The target is a DUF1285 domain-containing protein from Gammaproteobacteria.

Target sequence: MTDKLDTLAGALPAGKGKAEADWNPPLSGHLDMCIGRDGNWFYQGEPMVREVLVKLFAGILRLEQGCYYLVTPVEKYSITVDGLPFVSRQLEVRDPGPHQQVVVTSNVGDVVVLGSEHPLCFRPAGNAEAVPCIHVRDGLYMLLQRSHFYQLAEMALEQSGDSDSIPGILSCGMLFALHV

Starting nanobody, numbered sequentially rather than by an antibody scheme: QVQLVESGGGSVQAGGSLRLSCAASGQNPFFFLMGWFRQAPGKEREGVAALLIFGGGTYYADSVKGRFTVSLDNAKNTVYLQMNSLKPEDTALYYCAALDGLSRRWLDSETYDYWGQGTQVTVSA

A model of the two together, with the target as the first chain:
């Protein structure tokens, strides 16, 4: 293997490309890899267009003390993330009403249901102090893009009837505020 | 910090027009609602117009319907109030306000959390 990315992918165990908590190798260096604010991945300044490889690396992404790393059983590299590492691609509301579920799919294929394990919250990203985002795993968040956020706001307004106060959106029996 | 800055006030004869602007700056949250309020000397502050950032909803006090139009320029983060057919009773200090939450009390000043400093509009007979 002569390509660094193919070498990294080849170091992962057979099966799933997800980081395990007990993978704790020493820092191997910095990889010239960037996740942009729109969720696109770049290596050495060039777009990473191999979707399977992007999804594999997304699965081994780890956040430690404010820094992002790709982690295998034997190597650990820091990378750059400009804002949040994931971005919402699709939003679907199942069973609208009191038992509804808000289902969000990330640009790297994560499918999460808004709830206790995947809450909606507001976090700093780039030069913005508070953007709507959904917890995916282990402190990694996906940005809820503006069209999806306003889709939830429209639904919350429709579901409130004539109420003066619209506290938020329901999912999995939990109410999530659509403001800080 | 979010800041709202109004401009475009001034003096005009009755029947004239003015256009107010409200620029939002700073670490801008996702506002859902923006509104215009006014306060004449010796009177309570009253709602004039409001706009939902999504869905195109606009709301007006009865006293200004058909004469005032509120609009949004997303590219500039600016809300406008076009005031036509102005009357002396429109004389007031005009404020821009914003809310980063949802409410159906669009013209109620207690709904809004962010306020500008105000711009004076004077309409002479």

All structures and binding changes here were computed, not measured, with each variant judged by how a structure prediction model rated its interface.

The first mutant combined F31T, L52F and S103I in the nanobody, and its predicted affinity was far lower than the starting design's. The model could not place it reliably. Originally, F31's backbone hydrogen-bonded to the target's Y150, L52 grazed its L157, and S103 in CDR3 hydrogen-bonded to its D164 backbone. Isoleucine has no hydroxyl for that last bond, a plausible but unisolated cause.

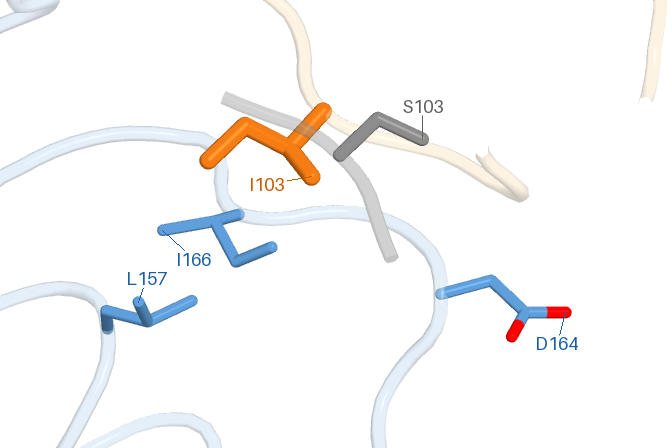
S103I overlaid on the earlier pose near target L157, D164 and I166, with the old side chain gray, the new one orange and the target blue. Dashes in these pictures mark polar contacts in a single prediction; only those that persist from model to model count as bonds in the text.

D100N, G101A and R104Y, all in CDR3, were predicted to be strongly deleterious, leaving the pose uncertain. D100 and G101 had only brushed the target around H179. R104, however, had hydrogen-bonded to the target's S160 and the backbones of L157, G161 and S163. Tyrosine probably could not reproduce arginine's spread of hydrogen-bond donors.

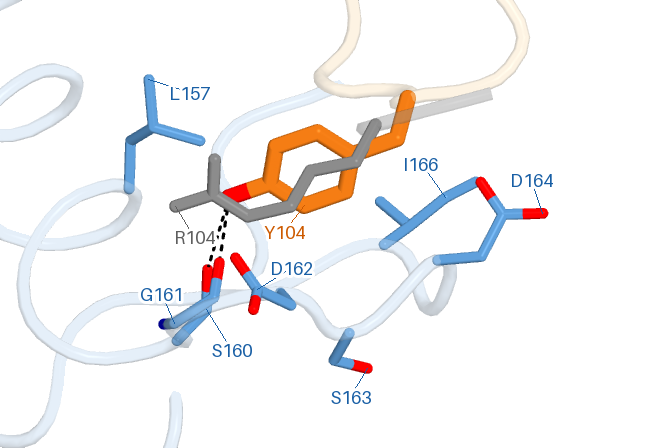
R104Y beside target L157, S160 through D164, and I166.

With Q27N, D100Q and S103I, the predicted effect was sharply negative, and no dependable pose emerged. Q27 in CDR1 had rested against the target's E129, and asparagine has a shorter reach. The hydroxyl at binder position 103 was also missing again, making it a recurring suspect.

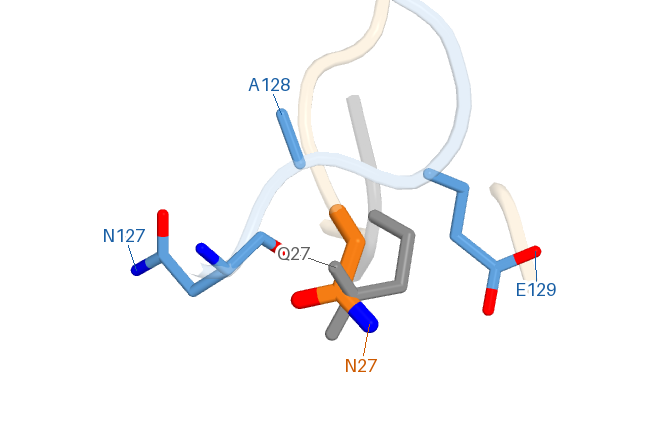
Q27N overlaid on the earlier pose near target N127, A128 and E129.

A mutant carrying G101F, L102I and R105G badly underperformed in silico and could not be docked with confidence. L102 had nestled against the target's A153 and I166, while R105 had formed a salt bridge with its D164. The edits reshaped that hydrophobic contact, removed the charge and put a large ring in place of glycine, and any of these could have mattered.

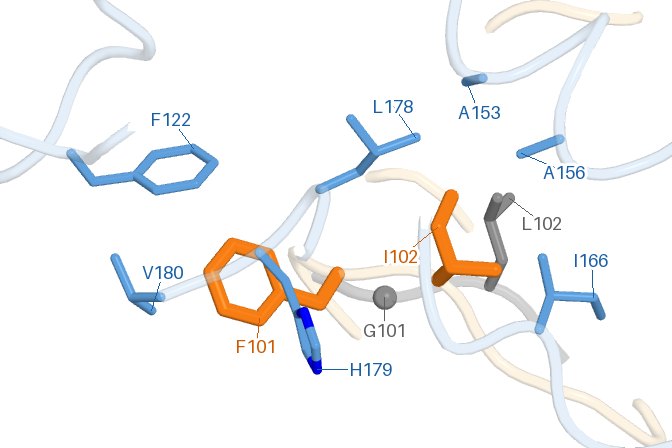
L102I and G101F overlaid on the earlier pose near target A153, I166, L178 and H179.

Next came D100E, L102M and S103G, a combination far inferior by the score. Its placement was unresolved too. Methionine kept position 102 hydrophobic, but glycine removed the hydroxyl at 103 and may have loosened CDR3.

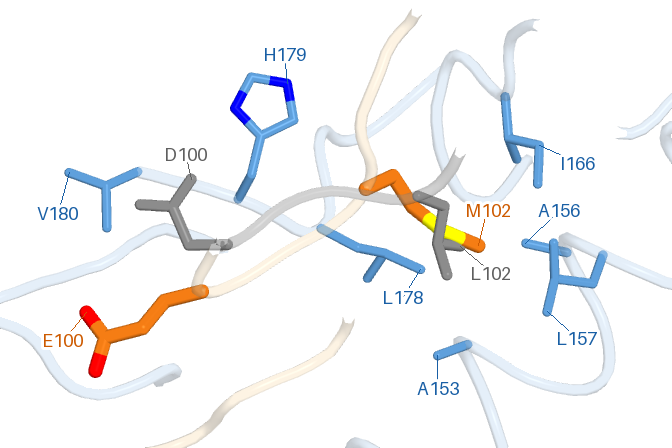
L102M and D100E near target A153, I166 and L178 through V180.

G101S alone gave higher predicted affinity. Glycine had only skimmed the target's H179, whereas serine settled against it, apparently filling a small gap. The binder's F30 also gained contact with target Y150, and its F54 with target L157. This mutant became the working design.

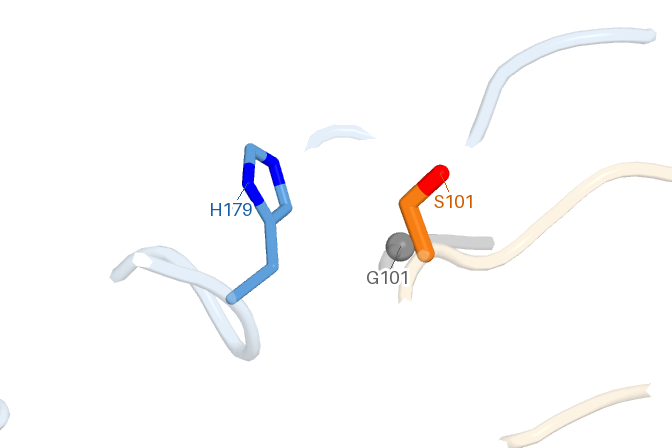
G101S beside target H179.

Adding F32L, L52M and R104I was predicted to be highly deleterious, and the model found no convincing arrangement. F32 in CDR1 had lain against the target's F149, Y150, A153 and L178, and L52 against its L157. Those replacements stayed hydrophobic, while isoleucine at 104 erased arginine's side-chain hydrogen bonding, chemically the most drastic change.

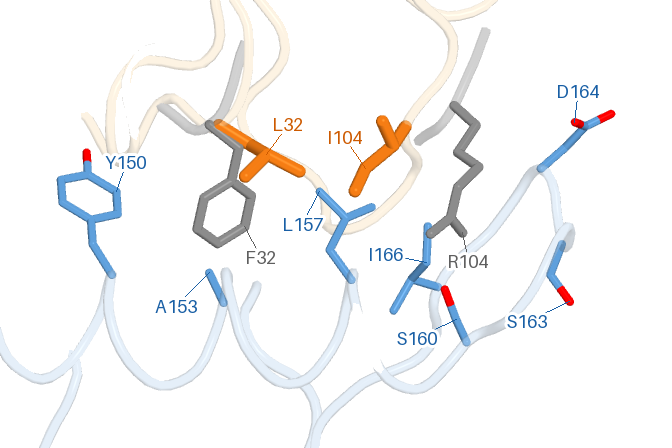
R104I and F32L overlaid on the earlier pose near target Y150, A153, L157, S160 and D164.

For F54Y, G55Q and L102R, predicted affinity was much lower, with no trustworthy pose. F54 in CDR2 had covered the target helix at Y150, A153, E154 and L157, and G55 had sat at the edge of target E154. Arginine at 102 brought a charge to a hydrophobic spot, a likely cost, though the CDR2 edits could have contributed.

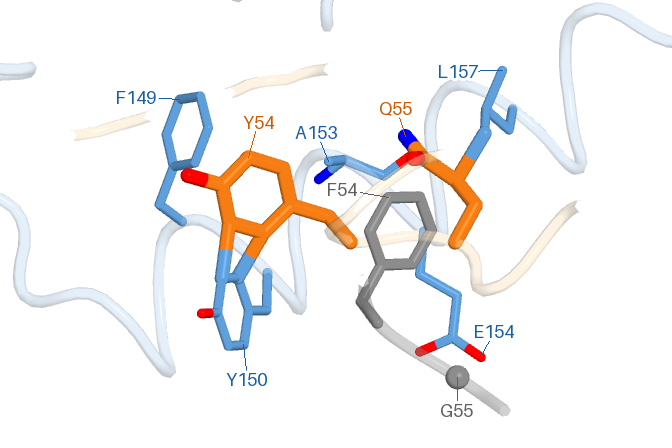
F54Y and G55Q near target F149, Y150, A153, E154 and L157.

The mutant with F30Y, F32L and S103T outperformed the working design in silico. Threonine retained a hydroxyl and the hydrogen bond to the target's D164 backbone. Y30 occupied much the same site as phenylalanine, gaining target V131 but losing Y150, and L32 held on to only F149 and Y150. The binder's Q27 contact and F31 hydrogen bond also disappeared, so the contacts do not readily explain the gain. All three edits were kept, and F32L now looked an unlikely sole cause of its earlier mutant's decline.

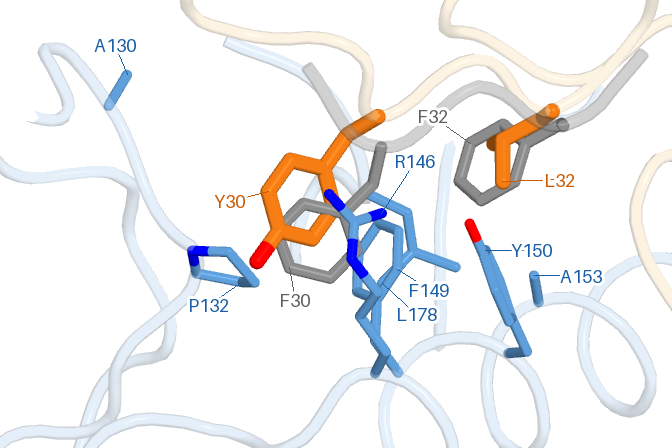
F30Y and F32L near target P132, R146, F149, Y150, A153 and L178.

Y30F, G55K and D100R together had a positive predicted effect. Aspartate at 100 had made only glancing contacts, but arginine formed a salt bridge with the target's E129 and hydrogen-bonded to its A130 backbone. K55 lay against target E154, and the restored F30 kept tyrosine's partners. Elsewhere, the binder's N28 gained a hydrogen bond and close contact with target R146, and F31 recovered its bond to Y150. Placing positive charges near glutamates probably helped, although no edit was isolated. All three entered the working design.

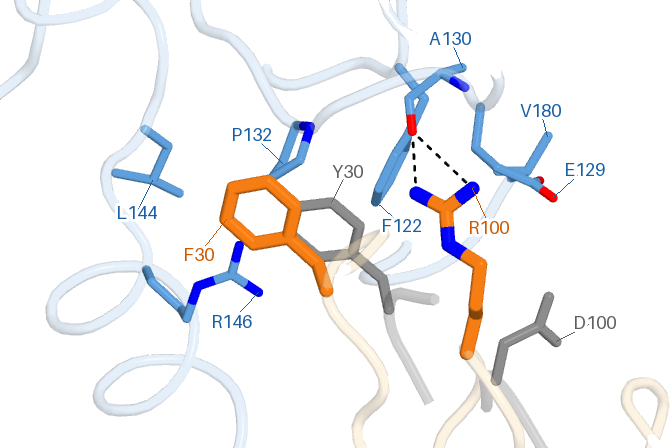
Y30F and D100R near target E129, A130, P132, R146 and V180.

On its own, F30W was inferior by the score. Tryptophan kept phenylalanine's contacts with the target's V131, P132, R146 and F149 and added L143 and Q145, but the binder's N28 no longer rested against R146. The larger ring may have nudged CDR1 out of its best fit, despite touching more of the target.

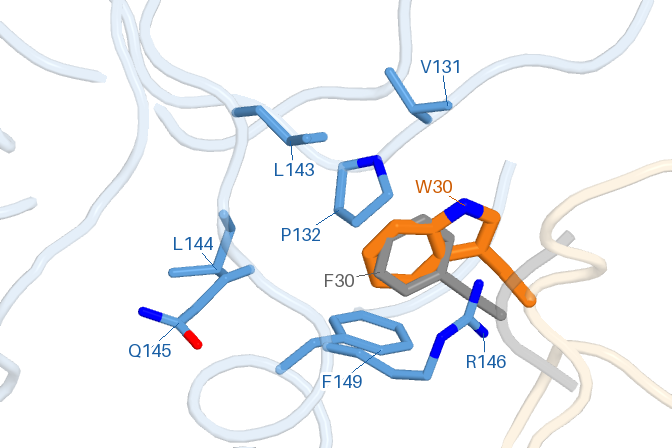
F30W among target V131, P132, L143, Q145, R146 and F149.

I53L in CDR2 was predicted to be neutral. Leucine leaned on the target's Y150 just as isoleucine had, suggesting that either branching pattern suits this contact. The binder's K55 also reached target L157, without apparent benefit. The working design kept I53.

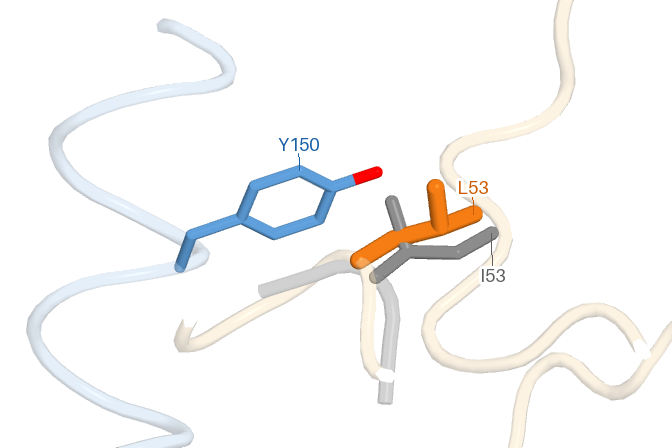
I53L beside target Y150.

Combining F31I, F54G and R104G sent predicted affinity far lower and left the binding mode undefined. F31 had bonded through its backbone, which isoleucine could also do. The glycines, though, stripped away both the ring covering the target helix and the arginine gripping the adjoining loop, probably the heavier losses.

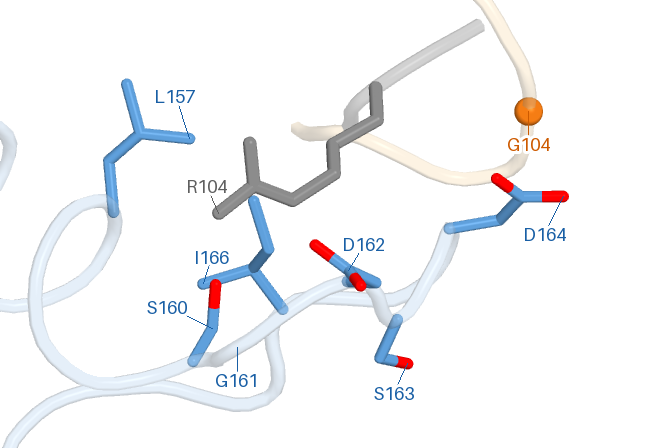
R104G overlaid on the earlier pose near target L157 and S160 through D164.

L32P, T103Q and Y114L underperformed by a wide margin in silico. Proline lost leucine's contacts with the target's F149 and Y150. Glutamine merely brushed the target around D164, without threonine's hydrogen bond, so polarity alone seemed insufficient at 103. Y114 in CDR3 had touched and hydrogen-bonded to target E129, and leucine did neither. The binder's R100 also lost its bond to target A130.

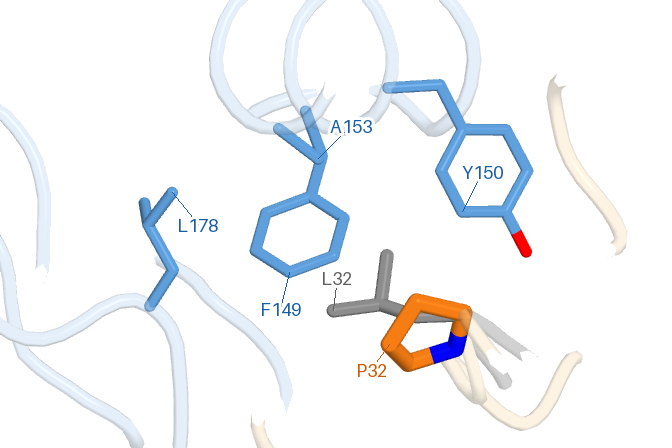
L32P near target F149, Y150, A153 and L178.

The predicted effect of P29D, F30W and M34Y was negative. P29 had sat against the target's E129, while aspartate instead formed a salt bridge and a backbone hydrogen bond with its R146. Meanwhile, the binder's N28 lost a hydrogen bond and close contact with R146, W30 lost that neighbor too, and K55 left target E154. Position 34 made no lasting contact either way. Since F30W was unfavorable alone, the new salt bridge's own value remained unclear.

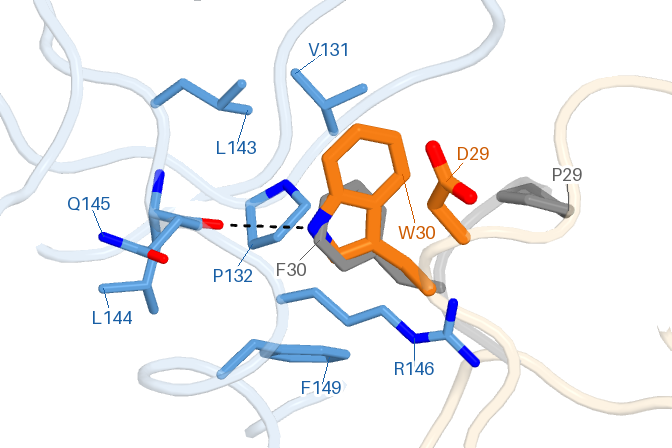
F30W and P29D near target V131, P132, L143, R146 and F149.

F30D, F54I and Y114H produced a mutant that was markedly inferior by the score and had no reliable pose. Aspartate put a charge where F30 had filled a largely hydrophobic site around the target's V131, P132 and F149. Isoleucine removed the ring covering the target helix, and histidine may have been too short to reach target E129 as Y114 had.

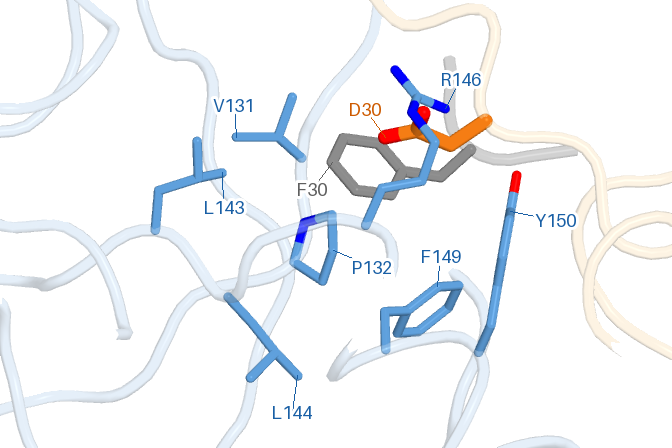
F30D overlaid on the earlier pose near target V131, P132, R146 and F149.

With F31I, L52Y and R105L, predicted affinity was essentially unchanged. I31 preserved the backbone hydrogen bond to the target's Y150, and Y52 met target L157 more fully than leucine had. L105 gave up arginine's contact with target D164, while the binder's L102 lost target I166 and N28 loosened its hold on R146. Gains and losses may have cancelled, and the edits were not kept.

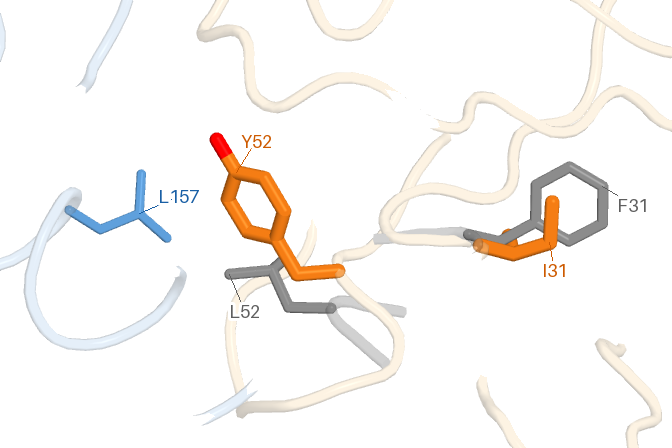
F31I and L52Y with target L157.

Q27S, N28W and R100M were predicted to be deleterious. Serine lost glutamine's hydrogen bond to the target's N127, and tryptophan retained only the backbone bond from asparagine's contacts with target R146. Methionine gave up arginine's bonds to target E129 and A130, and the binder's Y114 also let go of E129. Thinning this polar network probably accounted for the decline.

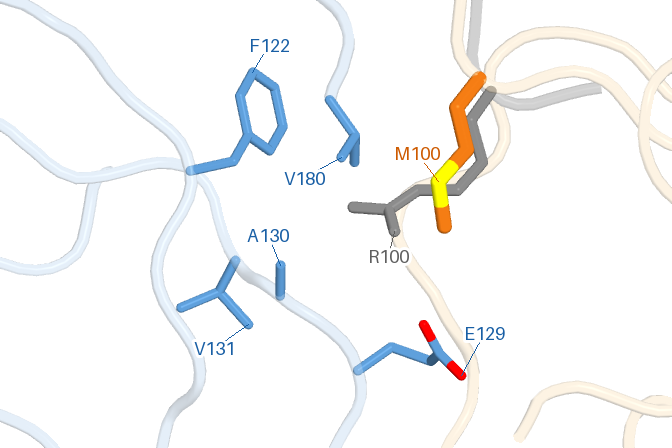
R100M near target F122, E129, A130, V131 and V180.

The best design overall carried F32L, G55K, D100R, G101S and S103T. It was far superior to the start by the score, with a confidently modelled interface.

Final sequence: QVQLVESGGGSVQAGGSLRLSCAASGQNPFFLLMGWFRQAPGKEREGVAALLIFKGGTYYADSVKGRFTVSLDNAKNTVYLQMNSLKPEDTALYYCAALRSLTRRWLDSETYDYWGQGTQVTVSA

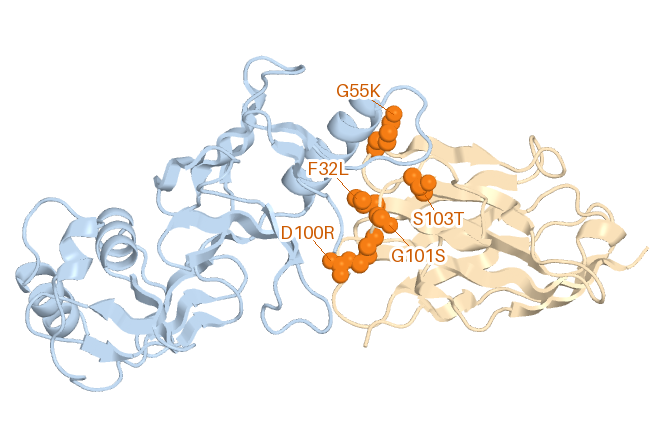
The final complex, with the target pale blue, the binder pale orange and side chains that differ from the start as orange spheres.

The predictions favor a binder that covers this target's hydrophobic surface and secures the flanking loops with polar contacts. For coverage, they favor phenylalanine at binder position 30 against target V131, P132, R146 and F149, and at 54 along the helix from Y150 to L157. Leucine suits 32 and 102, and isoleucine or leucine suits 53. On one flank, the binder's R100 and Y114 hold target E129, with its Q27 bonding to N127 and N28 to R146. On the other, the predictions favor a small hydroxyl side chain at 103 for the target's D164 backbone and arginine at 104 for the stretch from L157 to D164. Serine fits at 101 beside target H179, and lysine at 55 beside E154, while binder positions 31, 52 and 105 appear more forgiving.

Tryptophan at 30 is disfavored even on its own. The case against charges at 30 or 102, proline at 32, and replacing F54, R104 or the hydroxyl at 103 is less direct, because those changes always came with other edits.